How does a helical protein grip a surface where long, positively charged arginines lie among leucine, valine and tyrosine side chains? That is the problem posed by this site on L-threonylcarbamoyladenylate synthase from a Thermoproteota archaeon. The structures and outcomes here are all computed, with nothing measured in a lab.

The target sequence: MRVVRVDYDKPDIRAIEKAVEVLKLGGLVIYPTDTAYALGADAFNTRAVLDVYAVKRRPLNKYLTVTVSNMKMAEDYAIVTDVARVIMEKFMPGPLTVILPKRRSIPSVVNPRGIGVRIPGCKVALELAEKLGRPVVATSANITGMPPPYSALEAYRQLGSLVHLVLDAGQLPIRKPSTIIDVTGATPVLVREGPIPFSEVLREVRDALARH

The starting design, a 93-residue minibinder: DDEFDDLAEQLRKIFRKLGPDDREFTSAFDKFIEAVDDVINKGSPRRFDDDLVELLEIVDEYFDEDDVDDEDREEFFHLLLALYLLYFRFRNR

Modelled complex:
Amino acid sequence: MRVVRVDYDKPDIRAIEKAVEVLKLGGLVIYPTDTAYALGADAFNTRAVLDVYAVKRRPLNKYLTVTVSNMKMAEDYAIVTDVARVIMEKFMPGPLTVILPKRRSIPSVVNPRGIGVRIPGCKVALELAEKLGRPVVATSANITGMPPPYSALEAYRQLGSLVHLVLDAGQLPIRKPSTIIDVTGATPVLVREGPIPFSEVLREVRDALARH
Amino acid sequence: DDEFDDLAEQLRKIFRKLGPDDREFTSAFDKFIEAVDDVINKGSPRRFDDDLVELLEIVDEYFDEDDVDDEDREEFFHLLLALYLLYFRFRNR
């Protein structure tokens, strides 16, 4: 297992390319986000996705979230409704996860019903997905039931020997996990409130509907 | 192991409920069930991971058709993952 240091705001492209190579080979990568460190895998590698479940030790969070680099990638792999677009364009990149209907190309081992999609406010995470050219699994880099890690050392202590590479961007600020909103239905449903208040999401949707 | 046996029986039950008329799906399921039975009876399956990966990929092709109930689909994947996680703990203890 390798530790590769990166600048959080200006990551060296060579470090990102090393992590992408690991992902392409079906390896697991720990990478920073605008919340905690995440455990990543190529979402299209069934064995790598199974390794994510094994490393975390439980299927308690039945579905995995993915990091996408931009709206185009989100649309390639999920159905982005008008309501979802309003929310995503306002609050992403940022600490928001939206649950969308998935396109059939997304493997069911990632999520058999839909897909949690995030465009994180973290250049390292965005570059990783962009250079891979497809969604990267995103789940906190902890054993299920343990605290999410905000340093590479803590993530390594929890997952260490089962992970191929760590992108170490230093200590992350301790903050709430992402806000999670289910937009698979007609109206947004709050799953978990994080740094983005649900009231702000609802206001944006109402404002957009008034403009229509 | 009683927990492993219970999950395996639940998996057989949901497979019968799905009742697939697809030769490739049935063959992949039978291979995986043989690997499950080997864990129960012998504890040393050579192809558990490979048979599971093959089954997961074939099931996705089968479930791309819109006629499979979402809850049955989810239950099937849940049981596969539960068996995998339990097997993973066993082989790594």

The binder meets the site with its third and fourth helices. Each mutant is built on the best design so far, the incumbent, and compared with it.

Leu52Phe/Glu71Trp enlarges two binder residues: Leu52, which rests on target Leu50 from helix 3, and Glu71, which grazes target Arg113 from helix 4. Relative to the starting design, this mutant is predicted to bind far worse. The rings keep the same partners, while binder Asp64 loses a backbone hydrogen bond to target Arg104. These contacts do not explain so large a drop.

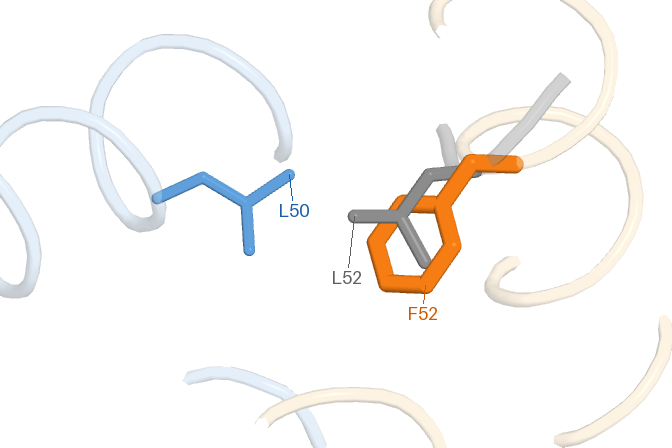
Leu52Phe beside target Leu50, with the old side chain gray, the new one orange and the target blue. Only one of the repeated predictions is pictured each time, with dashes for its possible hydrogen bonds; the text counts only contacts that most of the models share.

Asp64Leu/Arg89Leu replaces that Asp64, the partner of target Arg104, and a helix 4 arginine that brushes target Arg57. With these leucines in place, the target is predicted to be engaged far less well. No reliable pose emerges, so there are no new contacts to read, and either substitution could be responsible.

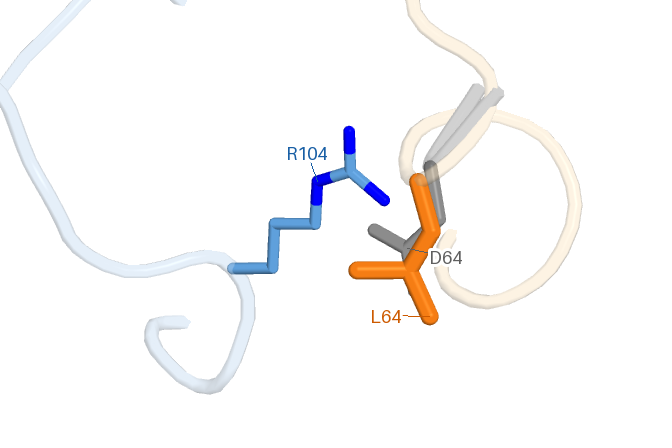
Asp64Leu with target Arg104.

In Asp66Phe/Glu74Lys, binder Asp66 has no steady partner, whereas Glu74 hydrogen-bonds to target Tyr63 and forms a salt bridge with target Arg113. The predicted outcome is a loss of affinity. Phe66 finds no partner either. Lys74 still lies against the target but gives up both polar interactions and puts a positive charge beside Arg113, a likely source of repulsion.

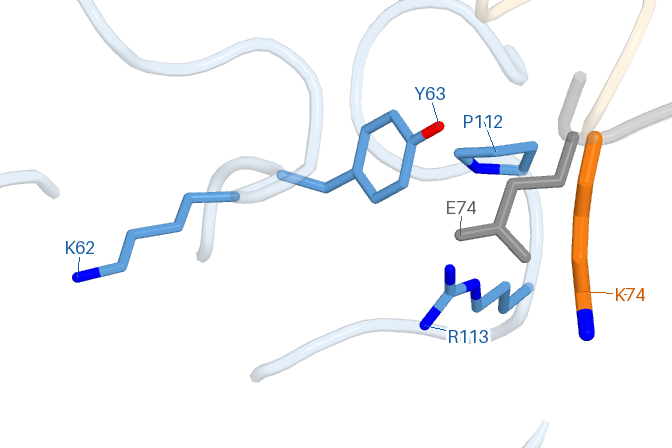
Glu74Lys among target Lys62, Tyr63, Pro112 and Arg113.

Glu57Gln/Tyr84Arg alters the binder's hydrogen bond to target Thr46 and a ring that covers target Leu50 and Ala54. Against the incumbent, this variant roughly ties on predicted affinity and is not kept. Gln57 scarcely reaches Thr46. Arg84 gains a salt bridge to target Asp51 and a hydrogen bond to the Leu50 backbone, but sits near positive target Arg47. The gains and losses may cancel.

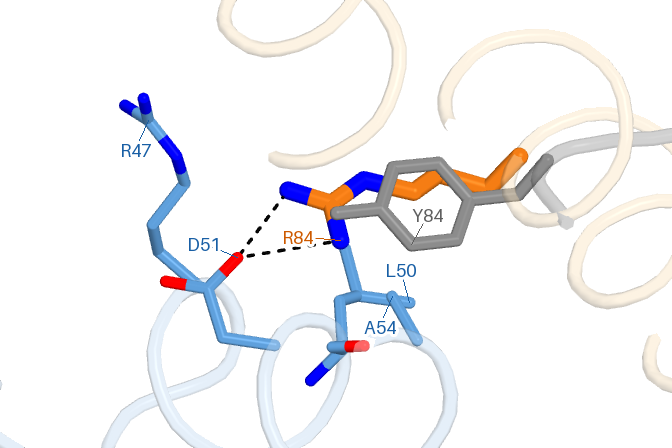
Tyr84Arg with target Arg47, Leu50, Asp51 and Ala54.

Glu57Met/Leu85Glu changes the same partner of target Thr46, along with a helix 4 leucine lying on target Tyr53 and Ala54. Computed affinity decreases. Met57 loses the hydrogen bond, and Glu85 leaves the nonpolar patch, only skimming target Arg57. A carboxylate is probably a poor cover for a ring and a methyl group.

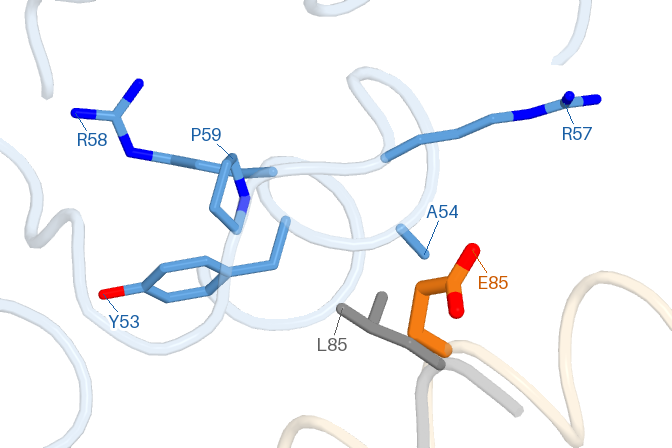
Leu85Glu near target Tyr53, Ala54, Arg57, Arg58 and Pro59.

His78Gln/Leu81Ile involves two helix 4 residues: His78 has no steady contact, and Leu81 leans on target Tyr53. This mutant is predicted to bind better, and it becomes the incumbent. Gln78 hydrogen-bonds to target Tyr63, while Ile81 reaches target Leu60 and Val109 as well as Tyr53. Isoleucine branches closer to the backbone than leucine, which may suit this hollow, though either substitution could supply the gain.

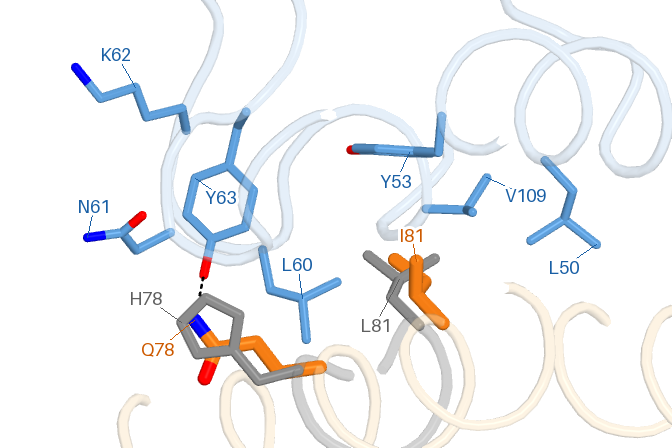
His78Gln/Leu81Ile amid target Tyr53, Leu60, Tyr63 and Val109.

Asp70Met/Leu85Ile swaps an aspartate that only grazes target Arg113 and the leucine on target Tyr53 and Ala54. The target is predicted to be engaged better than by the incumbent, so both substitutions carry forward. Ile85 preserves the nonpolar contacts, and Met70 settles against Arg113. Arginine has a hydrocarbon stalk beneath its charge, and a flexible methionine may take advantage of it.

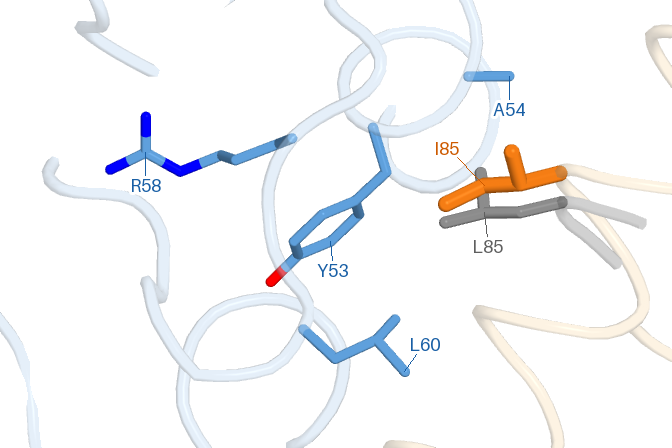
Leu85Ile with target Tyr53, Ala54, Arg58 and Leu60.

On helix 3, Asp50Glu/Val53Gln lengthens an acid that brushes target Arg47 and replaces a valine nestled against target Thr46 and Arg47. The prediction is a loss of affinity. Glu50 has no steady partner. Gln53 hydrogen-bonds to Thr46, but binder Glu57 loses its own bond there, and binder Leu56 comes off target Leu50. The new bond apparently does not repay the disturbed packing.

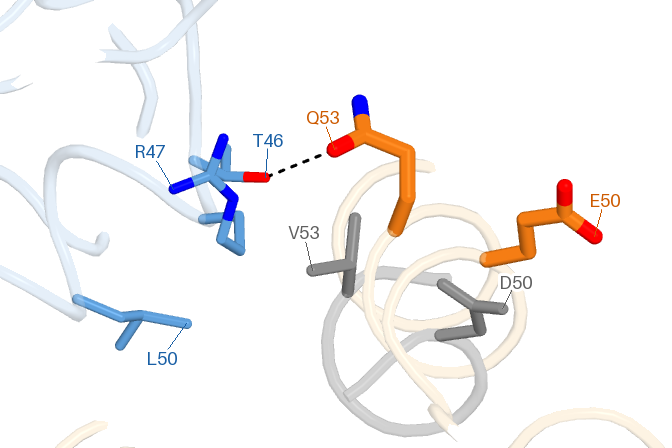
Asp50Glu/Val53Gln facing target Thr46, Arg47 and Leu50.

Asp49Tyr/Ile81Lys replaces the binder's salt bridge to target Arg47 and the isoleucine among target Tyr53, Leu60 and Val109. Against the incumbent, this variant loses on predicted affinity. Tyr49 hydrogen-bonds to Arg47, and Lys81 to Tyr53 and the Val109 backbone, while binder Val53 and Glu57 lose their holds. Giving up an ion pair and placing a charge among nonpolar groups may cost more than the new bonds return.

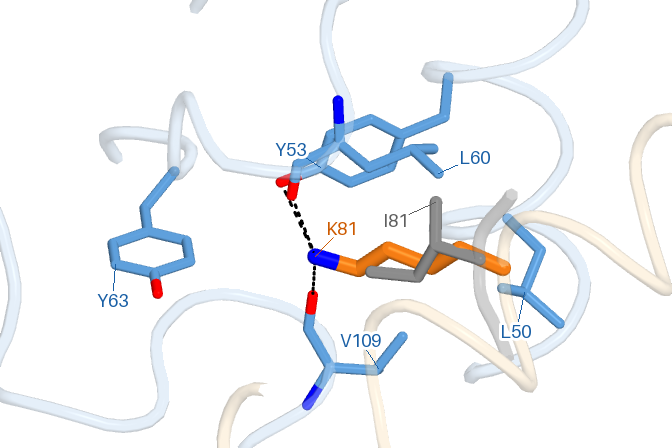
Ile81Lys surrounded by target Leu50, Tyr53, Leu60, Tyr63 and Val109.

Glu57Met/Ile81Leu revisits the partner of target Thr46 and restores the original leucine in place of that same isoleucine. Modelled affinity falls. Met57 hardly touches Thr46, and Leu81 keeps target Tyr53 but lets go of Leu60 and Val109. This fits a preference for isoleucine, although the missing hydrogen bond could also account for it.

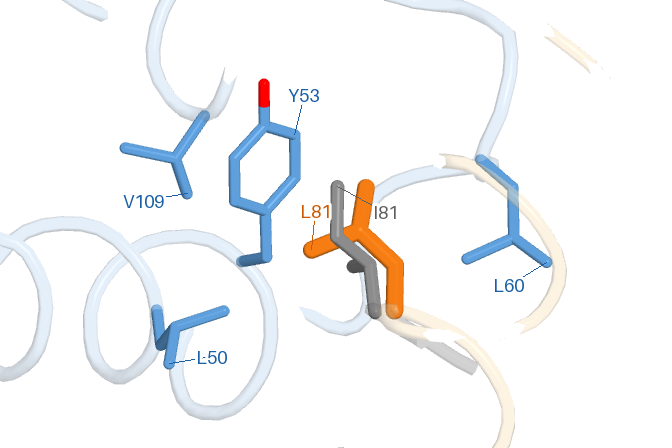
Ile81Leu with target Leu50, Tyr53, Leu60 and Val109.

Leu56Ile/Ala82Gly reshapes a helix 3 leucine resting on target Thr46 and Leu50, and trims a helix 4 alanine touching target Leu60. This mutant is expected to bind better and takes over as incumbent. Ile56 keeps both partners and adds target Val109, while Gly82 has little contact with Leu60. Broader nonpolar packing is a plausible reason, though removing the methyl group might also let the helix settle.

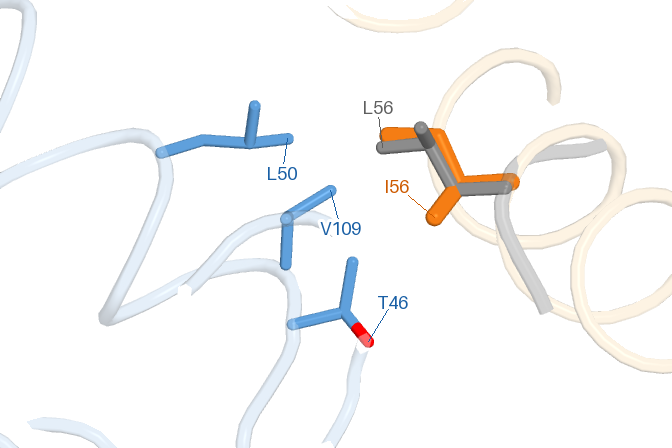
Leu56Ile with target Thr46, Leu50 and Val109.

Leu52Asn/Ile56Gln puts amides at two binder positions that touch target Leu50. With them in place, the target is expected to be engaged far less well. The pose shifts: Asn52 lies on target Arg47, Gln56 hydrogen-bonds to the backbone of target Phe44, and neither covers Leu50. Binder Val53 and Glu57 lose their grip too, suggesting that the nonpolar pair anchors helix 3.

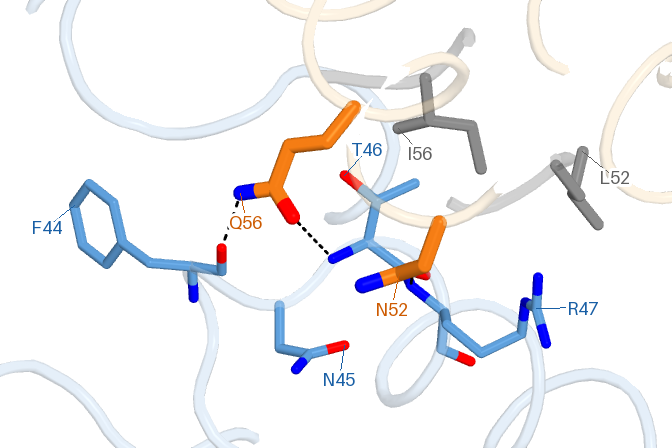
Leu52Asn/Ile56Gln near target Phe44, Asn45, Thr46 and Arg47, with the old binder laid onto the new pose.

Lys31Asp/Glu71Asp changes a helix 2 lysine with no steady target contact and shortens the glutamate grazing target Arg113. The prediction is essentially no change in affinity, and the incumbent stays. Asp31 makes no steady contact, and Asp71 forms a salt bridge with Arg113, but binder Met70 slips off target Pro112. Another ion pair may add little where binder Glu74 already supplies one.

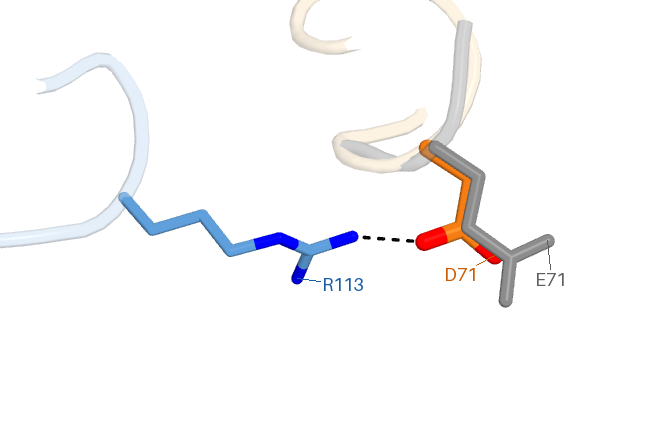
Glu71Asp beside target Arg113.

Asp64Asn/Phe77Tyr neutralizes an acid now salt-bridged to target Arg104 and adds a hydroxyl to the binder ring on target Ser108 and Val109. This variant about ties on computed affinity and is set aside. Asn64 still lies against Arg104, and Tyr77 extends to target Pro112 as binder Met70 loses it. The charge at position 64 seems dispensable, at least in this combination.

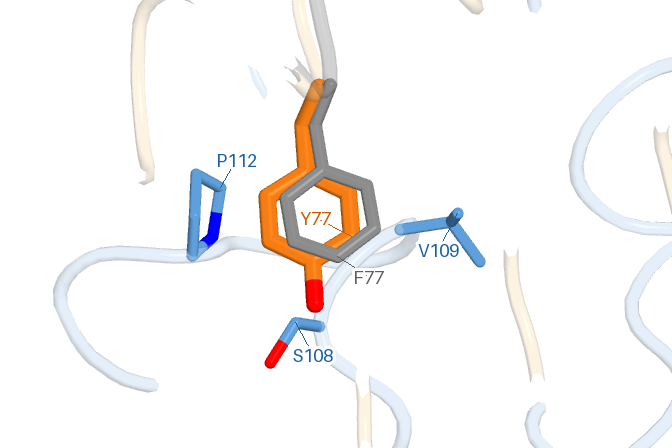
Phe77Tyr with target Ser108, Val109 and Pro112.

Glu71Leu/Glu74Arg removes both binder glutamates near target Arg113, one grazing it, the other pairing with it and with target Tyr63. Predicted affinity drops steeply. Leu71 has no steady contact, and Arg74 loses the salt bridge and hydrogen bond while bringing a like charge up to Arg113. As with lysine at this position, repulsion is a likely contributor.

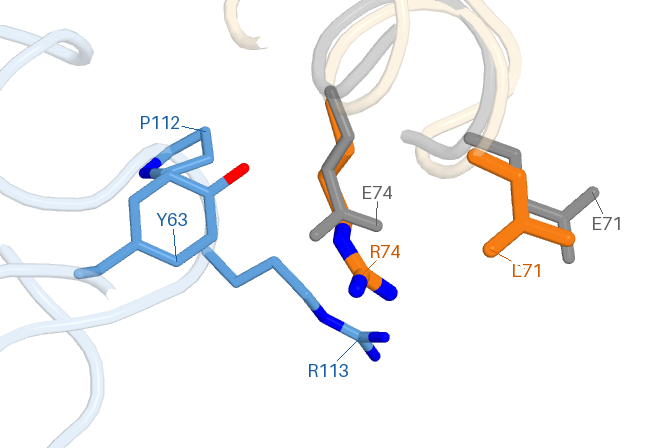
Glu71Leu/Glu74Arg facing target Tyr63, Pro112 and Arg113.

The best design overall carries Leu56Ile/Asp70Met/His78Gln/Leu81Ile/Ala82Gly/Leu85Ile. It has a confidently modelled interface and is predicted to bind far better than the starting design.

Its sequence: DDEFDDLAEQLRKIFRKLGPDDREFTSAFDKFIEAVDDVINKGSPRRFDDDLVELIEIVDEYFDEDDVDMEDREEFFQLLIGLYILYFRFRNR

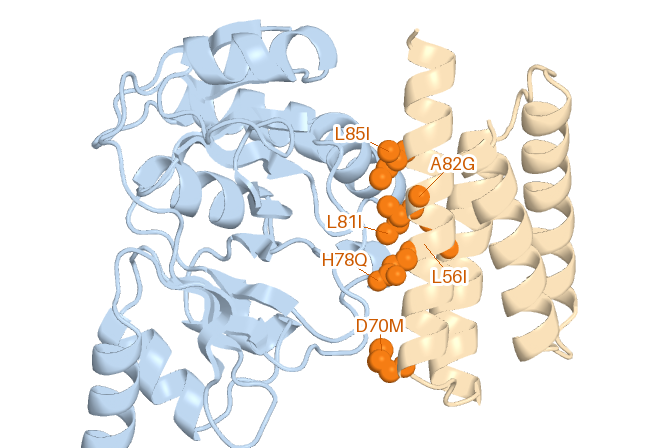
The final complex, with the target pale blue, the binder pale orange and the side chains that differ from the start as orange spheres.

What does this target want? The predictions favor a nonpolar center of aliphatic side chains: binder Leu52 and Ile56 over target Leu50, and Ile81 and Ile85 on target Tyr53, although Ile81's wider reach does not persist in the final model. Binder Val53, Phe77, Tyr84 and Phe88 extend that surface, and Met70 covers target Pro112 and Arg113.

Around this center, they favor well-matched polar groups: an acid at binder position 74 for target Arg113 and Tyr63, and Gln78 for Tyr63 too. The final model also pairs binder Asp49, Glu57, Asp60 and Asp64 with target Arg47, Thr46, Ser108 and Arg104, respectively.

They disfavor positive charge at binder position 74, charges at 81 or 85, and amides at 52, 53 and 56, even when these bring new hydrogen bonds. Because the substitutions come in pairs, each single-position preference remains an inference.